Designing a nanobody against ribosomal protein bS6

The target is bS6, a protein of the small subunit of the bacterial ribosome. The site spans a positively charged helix, a neighbouring strand and nearby loops.

Target sequence: MTKRRKKLKNYEVLTVFKASLDADEIDKNLSKIEENVNKFEGKIVKVEKIGRKKLAYDIQKFSDGYFVNQIVALPAEKVKEFRRMLKLNDNILRIMLLDITEKAAV

Starting nanobody: QVQLVESGGGLVQAGGTLKLSCAASGSTVNFDEMAWYRQAPGKQRELVASIDPDGDKLYADSVKGRFTISKDNAENTLYLRMNSLKPEDTAVYYCKAIEENSPYNKSYWGQGTQVTVSS

Here is the predicted structure of the unmutated complex.
Amino acid sequence: MTKRRKKLKNYEVLTVFKASLDADEIDKNLSKIEENVNKFEGKIVKVEKIGRKKLAYDIQKFSDGYFVNQIVALPAEKVKEFRRMLKLNDNILRIMLLDITEKAAV
Amino acid sequence: QVQLVESGGGLVQAGGTLKLSCAASGSTVNFDEMAWYRQAPGKQRELVASIDPDGDKLYADSVKGRFTISKDNAENTLYLRMNSLKPEDTAVYYCKAIEENSPYNKSYWGQGTQVTVSS
């Protein structure tokens, strides 16, 4: 009873996709991420397609990546599984995930 | 800088066994997830197996029951034991390691080791 409701924390999630992906492939990857977030009883709060940017150094022979920033609300106990899903996606070259729930005083 | 070096690839007949190793150097960095991927000619790179710090393992359906991933934390080395090899397992096998406690979740790749399974 008392443990059924989960408190959501907000995370800033930056993903860098392979520049070889087209717009439809980017959207499919974002939809898959949203599906998993919903399965984790979270929600996508905001999505910002930043776009193609040059990388500071090449990753897997890519000099550019497609940057997407998201605000994701997740139960804290599901963040590990969410990170694992992202880390194992070969279309993603790099991720950043930060807990921003208590970051207001930055 | 972290470096990953794979070894143990080679030519083997169908039904045979190989054991791949991936030695990680740059010992001041702890790893979160470590994994094996493979890429066959003309195909996209695919996840083969992964292991997290708790020892939780994932396998691609195509290798379940034949491949075993393991990690030696004292030696900082990742292994993939491949049994009952098939020609379809022919690929370059890559080691991947993900940096622990990085806000940007930095990851590293090895150079790959060729596995060739002849009929």

Residues are numbered sequentially along each chain, not by an antibody scheme. All structures and binding changes here come from computation rather than laboratory measurement. Each variant makes substitutions in the incumbent, the best nanobody so far, and is compared with it.

1. The binder's Asp56 makes a backbone hydrogen bond to target Arg84, while its Asn105 hydrogen-bonds to target Arg83 and Ile95 and lies against Lys87. Can the D56S+N105L variant out-bind the starting design? Yes, it is predicted to, and it becomes the incumbent. Ser56 adds a second hydrogen bond to Arg84, and Leu105 gives up the polar links but still packs against Lys87 and Ile95. The binder's Glu100 now pairs with Arg83 and Lys87, which may compensate.

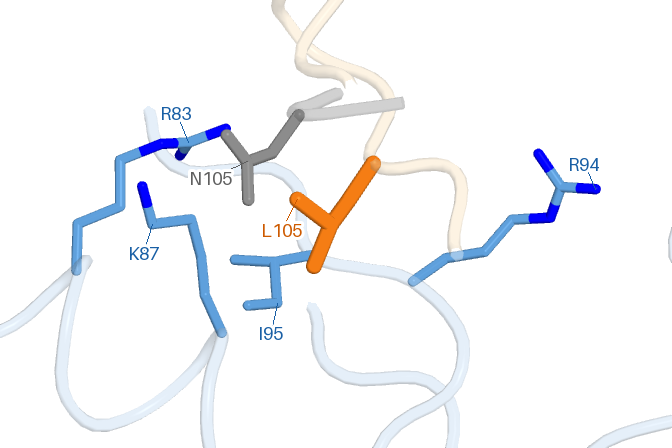
N105L beside target Arg83, Lys87, Arg94 and Ile95, with the old side chain gray, the new one orange and target residues blue. The close-ups each come from a single predicted structure, whose polar contacts are dashed; only those that persist from model to model count as bonds in the text.

2. The binder's Asp52, Ser56 and Leu58 meet target Arg84 through a salt bridge, hydrogen bonds and packing, respectively. Does D52W+S56L+L58F cost us anything in binding? Yes, the predicted loss is large. No reliable pose emerges, possibly because three bulkier hydrophobic side chains crowd the arginine and leave its charge poorly satisfied.

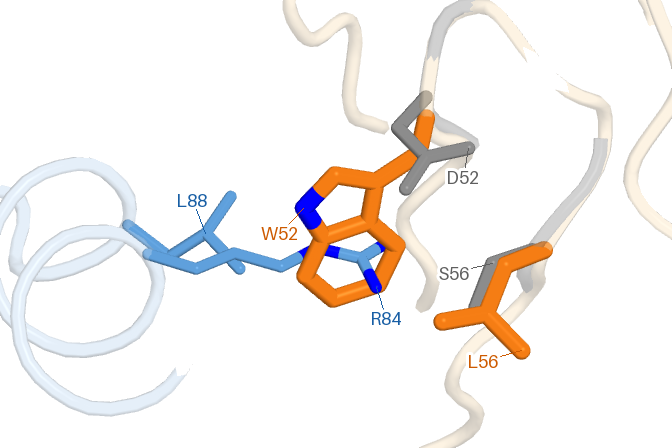
D52W and S56L near target Arg84 and Leu88, with the variant overlaid on the earlier pose.

3. The binder's Asp52 and Ser56 give target Arg84 a countercharge and hydrogen bonds. Is the D52M+S56W variant a poorer binder than the incumbent? Yes, it is modelled as poorer. Met52 still touches Arg84, and Trp56 spreads across target Lys80, Glu81 and Arg84, but the salt bridge and one of Ser56's hydrogen bonds disappear. Extra surface contact apparently does not repay these losses.

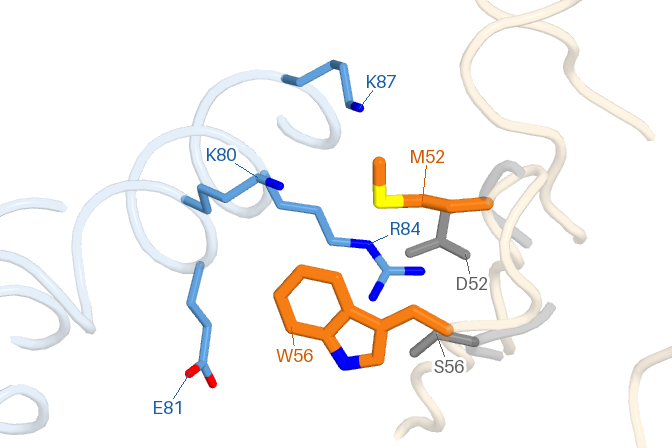
S56W and D52M with target Lys80, Glu81, Arg84 and Lys87.

4. The binder's Leu105 rests on target Lys87 and Ile95, while its Ser107 has no lasting contact. True or false: L105Y+S107N strengthens binding? True, predicted binding improves, and both substitutions are kept. Tyr105 packs on Lys87, and Asn107 only grazes target Gln60. These contacts explain little, though a new salt bridge from the binder's Arg45 to target Asp90 may contribute.

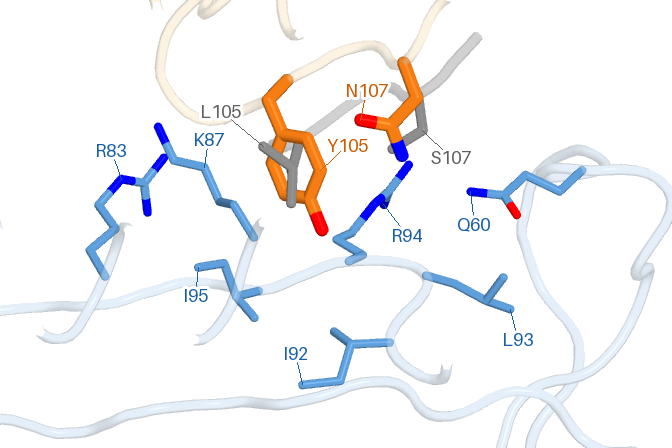
L105Y and S107N with target residues including Gln60, Lys87 and Ile95.

5. The binder's Ser50 sits against target Leu88, and its Leu58 against target Arg84. Does binding get worse or better with S50D+L58I? Much worse, the prediction says. Both contacts survive and Asp50 even forms a salt bridge to Arg84, while the binder's Glu33 slips off Leu88. Placing a charge against a leucine may cost more than the bridge returns, although Ile58 could share the blame.

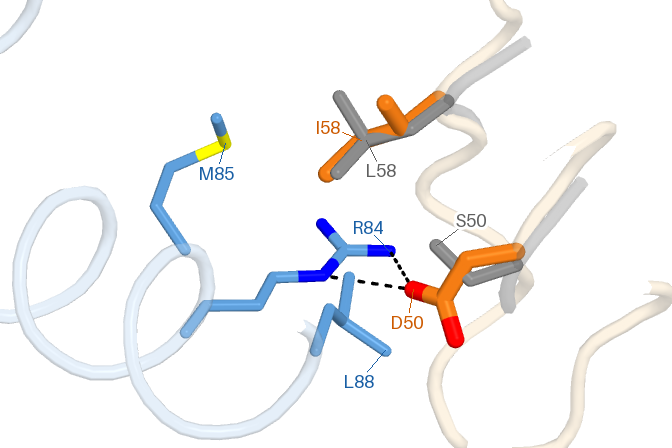
S50D and L58I with target Arg84, Met85 and Leu88.

6. The binder's Pro53 and Ser102 make no steady contact, and its Tyr104 leans on target Arg94. How should P53S+S102F+Y104A rank against the incumbent? Above it in predicted binding, so all three go forward. Ser53 stays clear of the target, while Phe102 and Ala104 merely brush target Arg83. The contacts do not account for the gain; altered loop shape is one possibility.

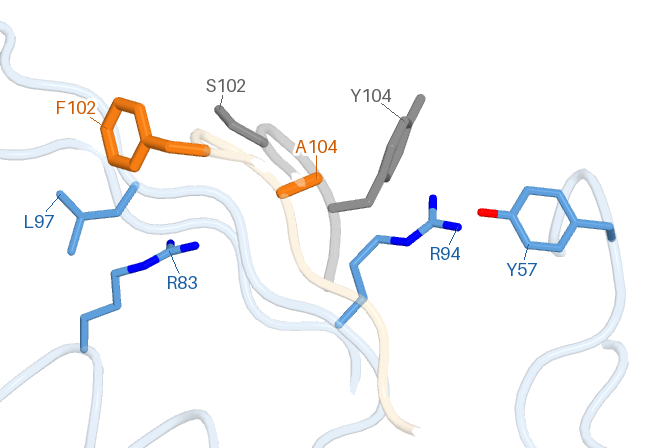
Y104A and S102F with target Tyr57, Arg83, Arg94 and Leu97.

7. The binder's Ser50 touches target Leu88, its Asp54 pairs with target Lys80, and its Glu100 with target Arg83 and Lys87. Can S50W+D54Y+E100Y out-bind the incumbent? No, it is predicted to fall far short. The complex has no dependable arrangement. Removing two acids that face a basic helix is a plausible cause, as is tryptophan's bulk in a serine's place.

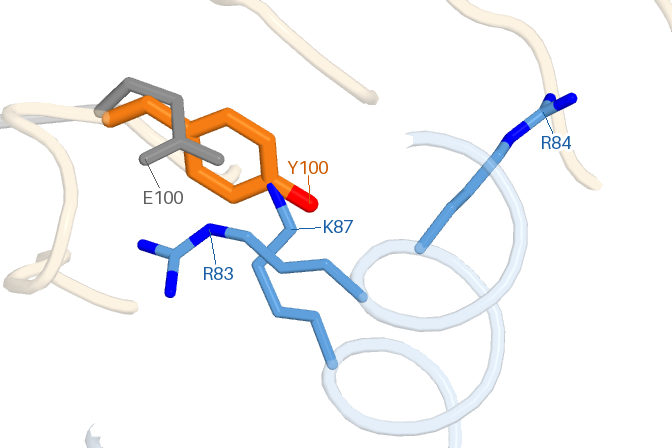
E100Y near target Arg83, Arg84 and Lys87, with the variant overlaid on the earlier pose.

8. The binder's Ser50 meets target Leu88, its Asp54 bridges to target Lys80, and its Ala104 skims target Arg83. Does S50L+D54S+A104V cost us any binding? Yes, a great deal is expected to be lost. Again the placement is uncertain. As in the previous variant, position 50 grows and position 54 loses its charge, so either may be responsible.

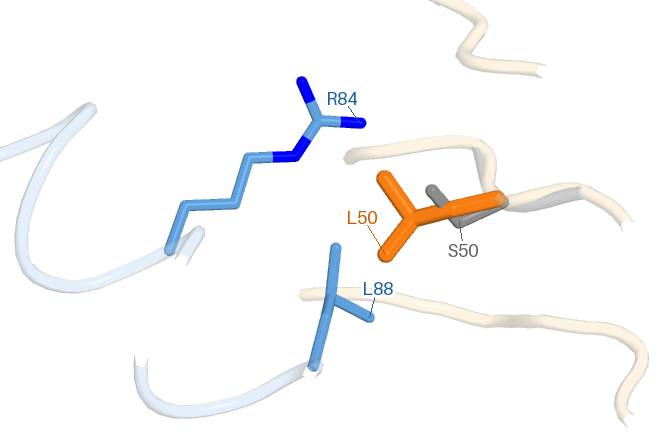
S50L near target Arg84 and Leu88, with the variant overlaid on the earlier pose.

9. The binder's Asp52 and Leu58 both press on target Arg84, the aspartate also pairing with its charge. Is D52T+L58G a poorer binder than the incumbent? Yes, far poorer by prediction. Thr52 keeps contact without the salt bridge, Gly58 touches nothing consistently, and the binder's Ser56 loses a hydrogen bond to Arg84. Smaller residues seem to leave the arginine unsupported.

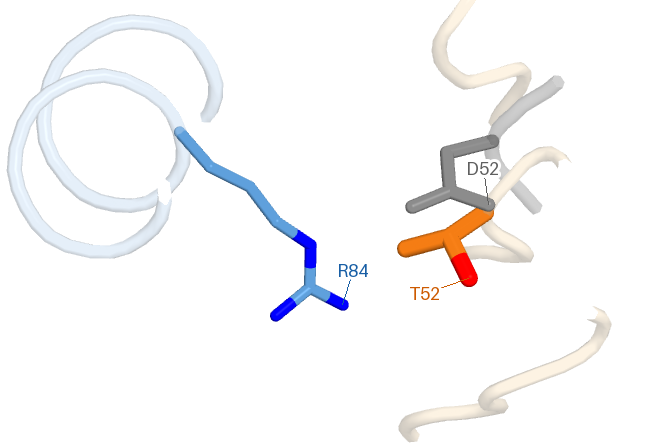
D52T beside target Arg84.

10. The binder's Tyr105 lies on target Lys87 and Ile95, and its Lys106 has no regular partner. True or false: Y105L+K106L strengthens binding? False; computed binding gets weaker. Yet Leu105 reaches target Ile92 and Leu93 as well, pairing backbones with Leu93, while Leu106 stays out of contact. The binder's Lys96 loses its hydrogen bond to Lys87's backbone, but the contacts give no clear explanation.

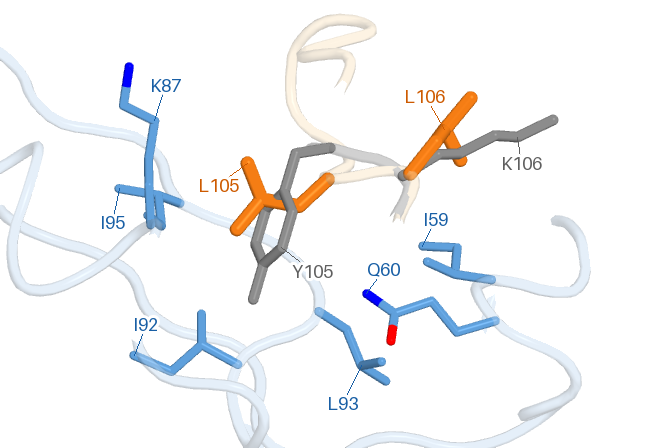
Y105L and K106L with target residues including Lys87, Ile92, Leu93 and Ile95, with the old binder overlaid on the new pose.

11. The binder's Val29 makes no steady contact, its Pro103 packs on target Met96, and its Tyr105 on target Lys87 and Ile95. Is binding worse or better with V29S+P103G+Y105L? Better, according to the model, and this becomes the incumbent. Ser29 remains uninvolved. Gly103 and Leu105 pair backbones with target Ile95 and Leu93, and the binder's Phe102 makes a backbone hydrogen bond to target Arg94. Leu105 also packs against Lys87, Ile92, Leu93 and Ile95 and bonds to target Gln60. Because Y105L also appeared in the previous variant, its value seems to depend on context; glycine may help CDR3 settle along the strand.

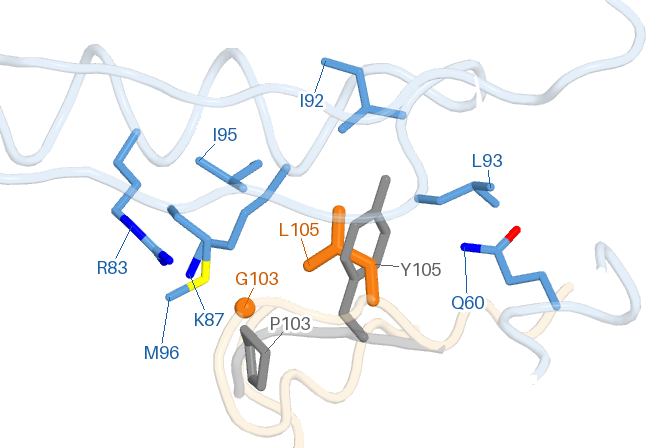
Y105L and P103G with target residues including Leu93, Ile95 and Met96, with the old binder overlaid on the new pose.

12. The binder's Leu58 packs on target Arg84, and its Gly103 pairs backbones with target Ile95. Where should L58E+G103D rank against the incumbent? Far below it in predicted binding. Glu58 loses the packing and lands near target Glu81, where repulsion is likely. Asp103 keeps the backbone pairing and touches target Arg94 and Met96, but neighbouring Phe102 loses its bond to Arg94.

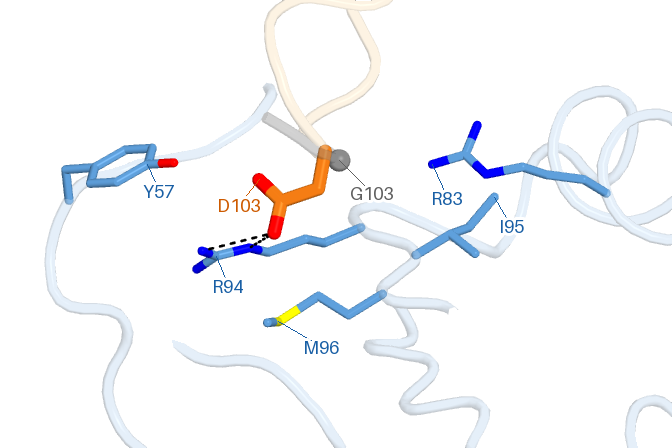
G103D with target Tyr57, Arg83, Arg94, Ile95 and Met96.

13. The binder's Asp52 now bridges to target Lys80 and Arg84, its Asp54 to Lys80, and its Asn107 hydrogen-bonds to target Asp90. Can D52W+D54E+N107D out-bind the incumbent? No, it falls well short in the prediction, by a large margin. With no trustworthy pose, the reasons are tentative: tryptophan cannot form salt bridges, and Asp107 could repel Asp90.

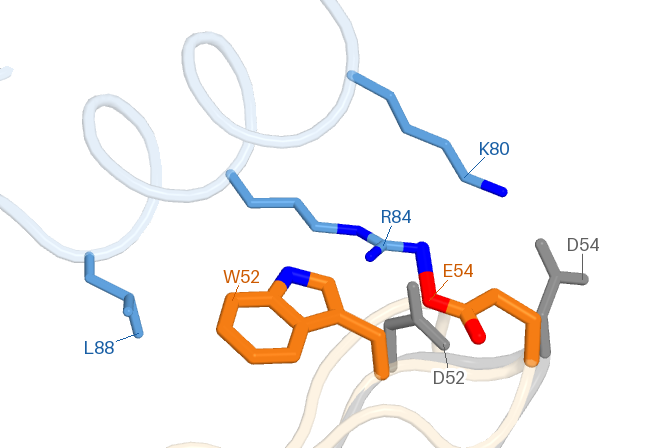
D52W and D54E with target Lys80, Arg84 and Leu88.

14. The binder's Thr28 has no steady contact, its Phe102 makes a backbone hydrogen bond to target Arg94, and its Lys106 grazes target Gln60. Does T28L+F102R+K106L cost us anything? No, predicted binding holds about level, and the incumbent stays. Neither leucine engages the target, and Arg102 keeps the bond, suggesting that the side chain there matters little.

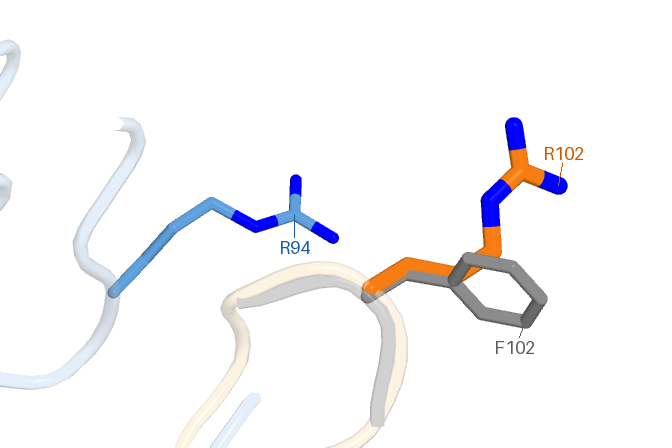
F102R beside target Arg94.

15. The binder's Met34 makes no lasting contact, its Lys57 brushes target Arg84, and its Phe102 bonds to target Arg94. Is M34A+K57P+F102G a poorer binder than the incumbent? No, it is modelled as roughly equivalent, and it is not adopted. Ala34 and Pro57 behave like their predecessors, though the binder's Ser56 drops a hydrogen bond to Arg84. Even glycine preserves the Arg94 bond, as befits a backbone interaction.

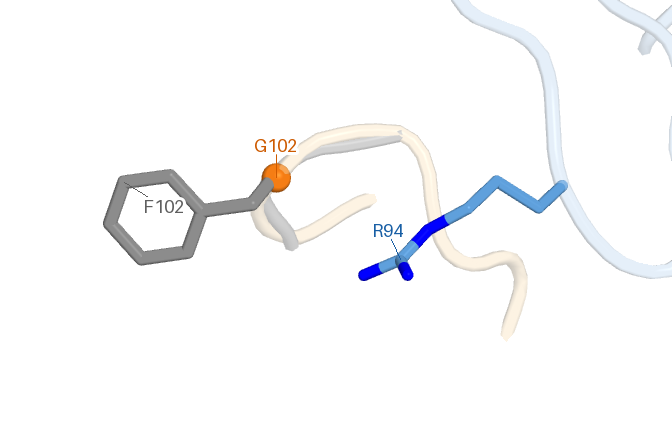
F102G beside target Arg94.

16. The binder's Ser56 and Leu58 hold target Arg84, while its Leu105 nestles among target Lys87, Ile92, Leu93 and Ile95. True or false: S56W+L58Y+L105Y strengthens binding? False; predicted binding is much weaker. Trp56 retains only the backbone bond to Arg84, and Tyr58 scarcely reaches it. Tyr105 keeps most of leucine's contacts and was part of an earlier gain, so the loosened hold on Arg84 is the likelier cause.

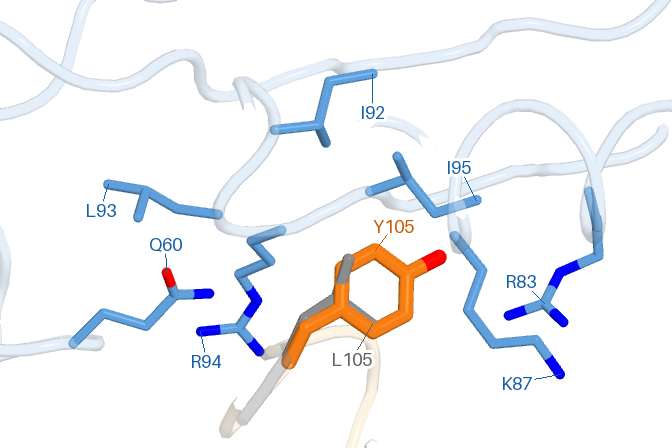
L105Y with target residues including Lys87, Ile92, Leu93, Arg94 and Ile95.

The best design overall is variant 11, carrying V29S+P53S+D56S+S102F+P103G+Y104A+N105L+S107N. It is predicted to bind far better than the start, with a confidently modelled interface.

Final nanobody: QVQLVESGGGLVQAGGTLKLSCAASGSTSNFDEMAWYRQAPGKQRELVASIDSDGSKLYADSVKGRFTISKDNAENTLYLRMNSLKPEDTAVYYCKAIEENFGALKNYWGQGTQVTVSS

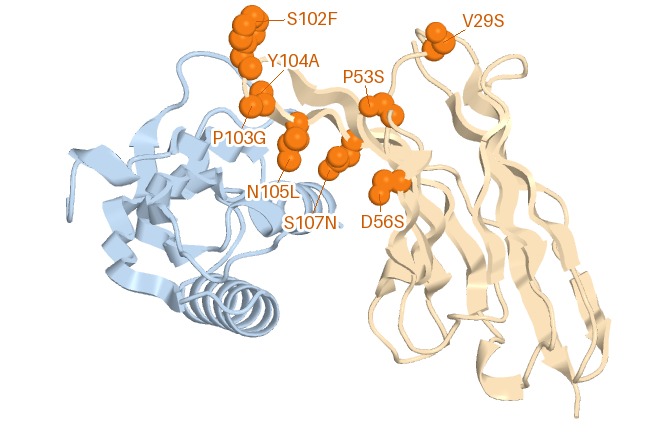
The final complex, with the target pale blue, the binder pale orange and side chains that differ from the start as orange spheres.

What does this target want? Since substitutions always came in groups, single-position preferences are inferences. Along the helix, the predictions favor acidic binder residues: Glu33 and Asp52 for target Arg84, Asp52 and Asp54 for Lys80, and Glu100 for Arg83 and Lys87. Arg84 also appears to suit a small hydrogen-bonding residue at binder position 56 and leucine at 58. Target Leu88 is covered by the binder's Leu47, Ile98 and small Ser50.

Along the strand, they favor backbone pairing by CDR3, with glycine at 103 and a hydrophobic residue at 105, leucine in the best design; 102 tolerates very different side chains. The binder's Lys96 and Asn107 supply polar partners for target Asp90. They argue against removing the helix-facing acids, adding bulk at 50, 52 or 56, replacing Leu58, or putting acids beside target Leu88, Glu81 or Asp90.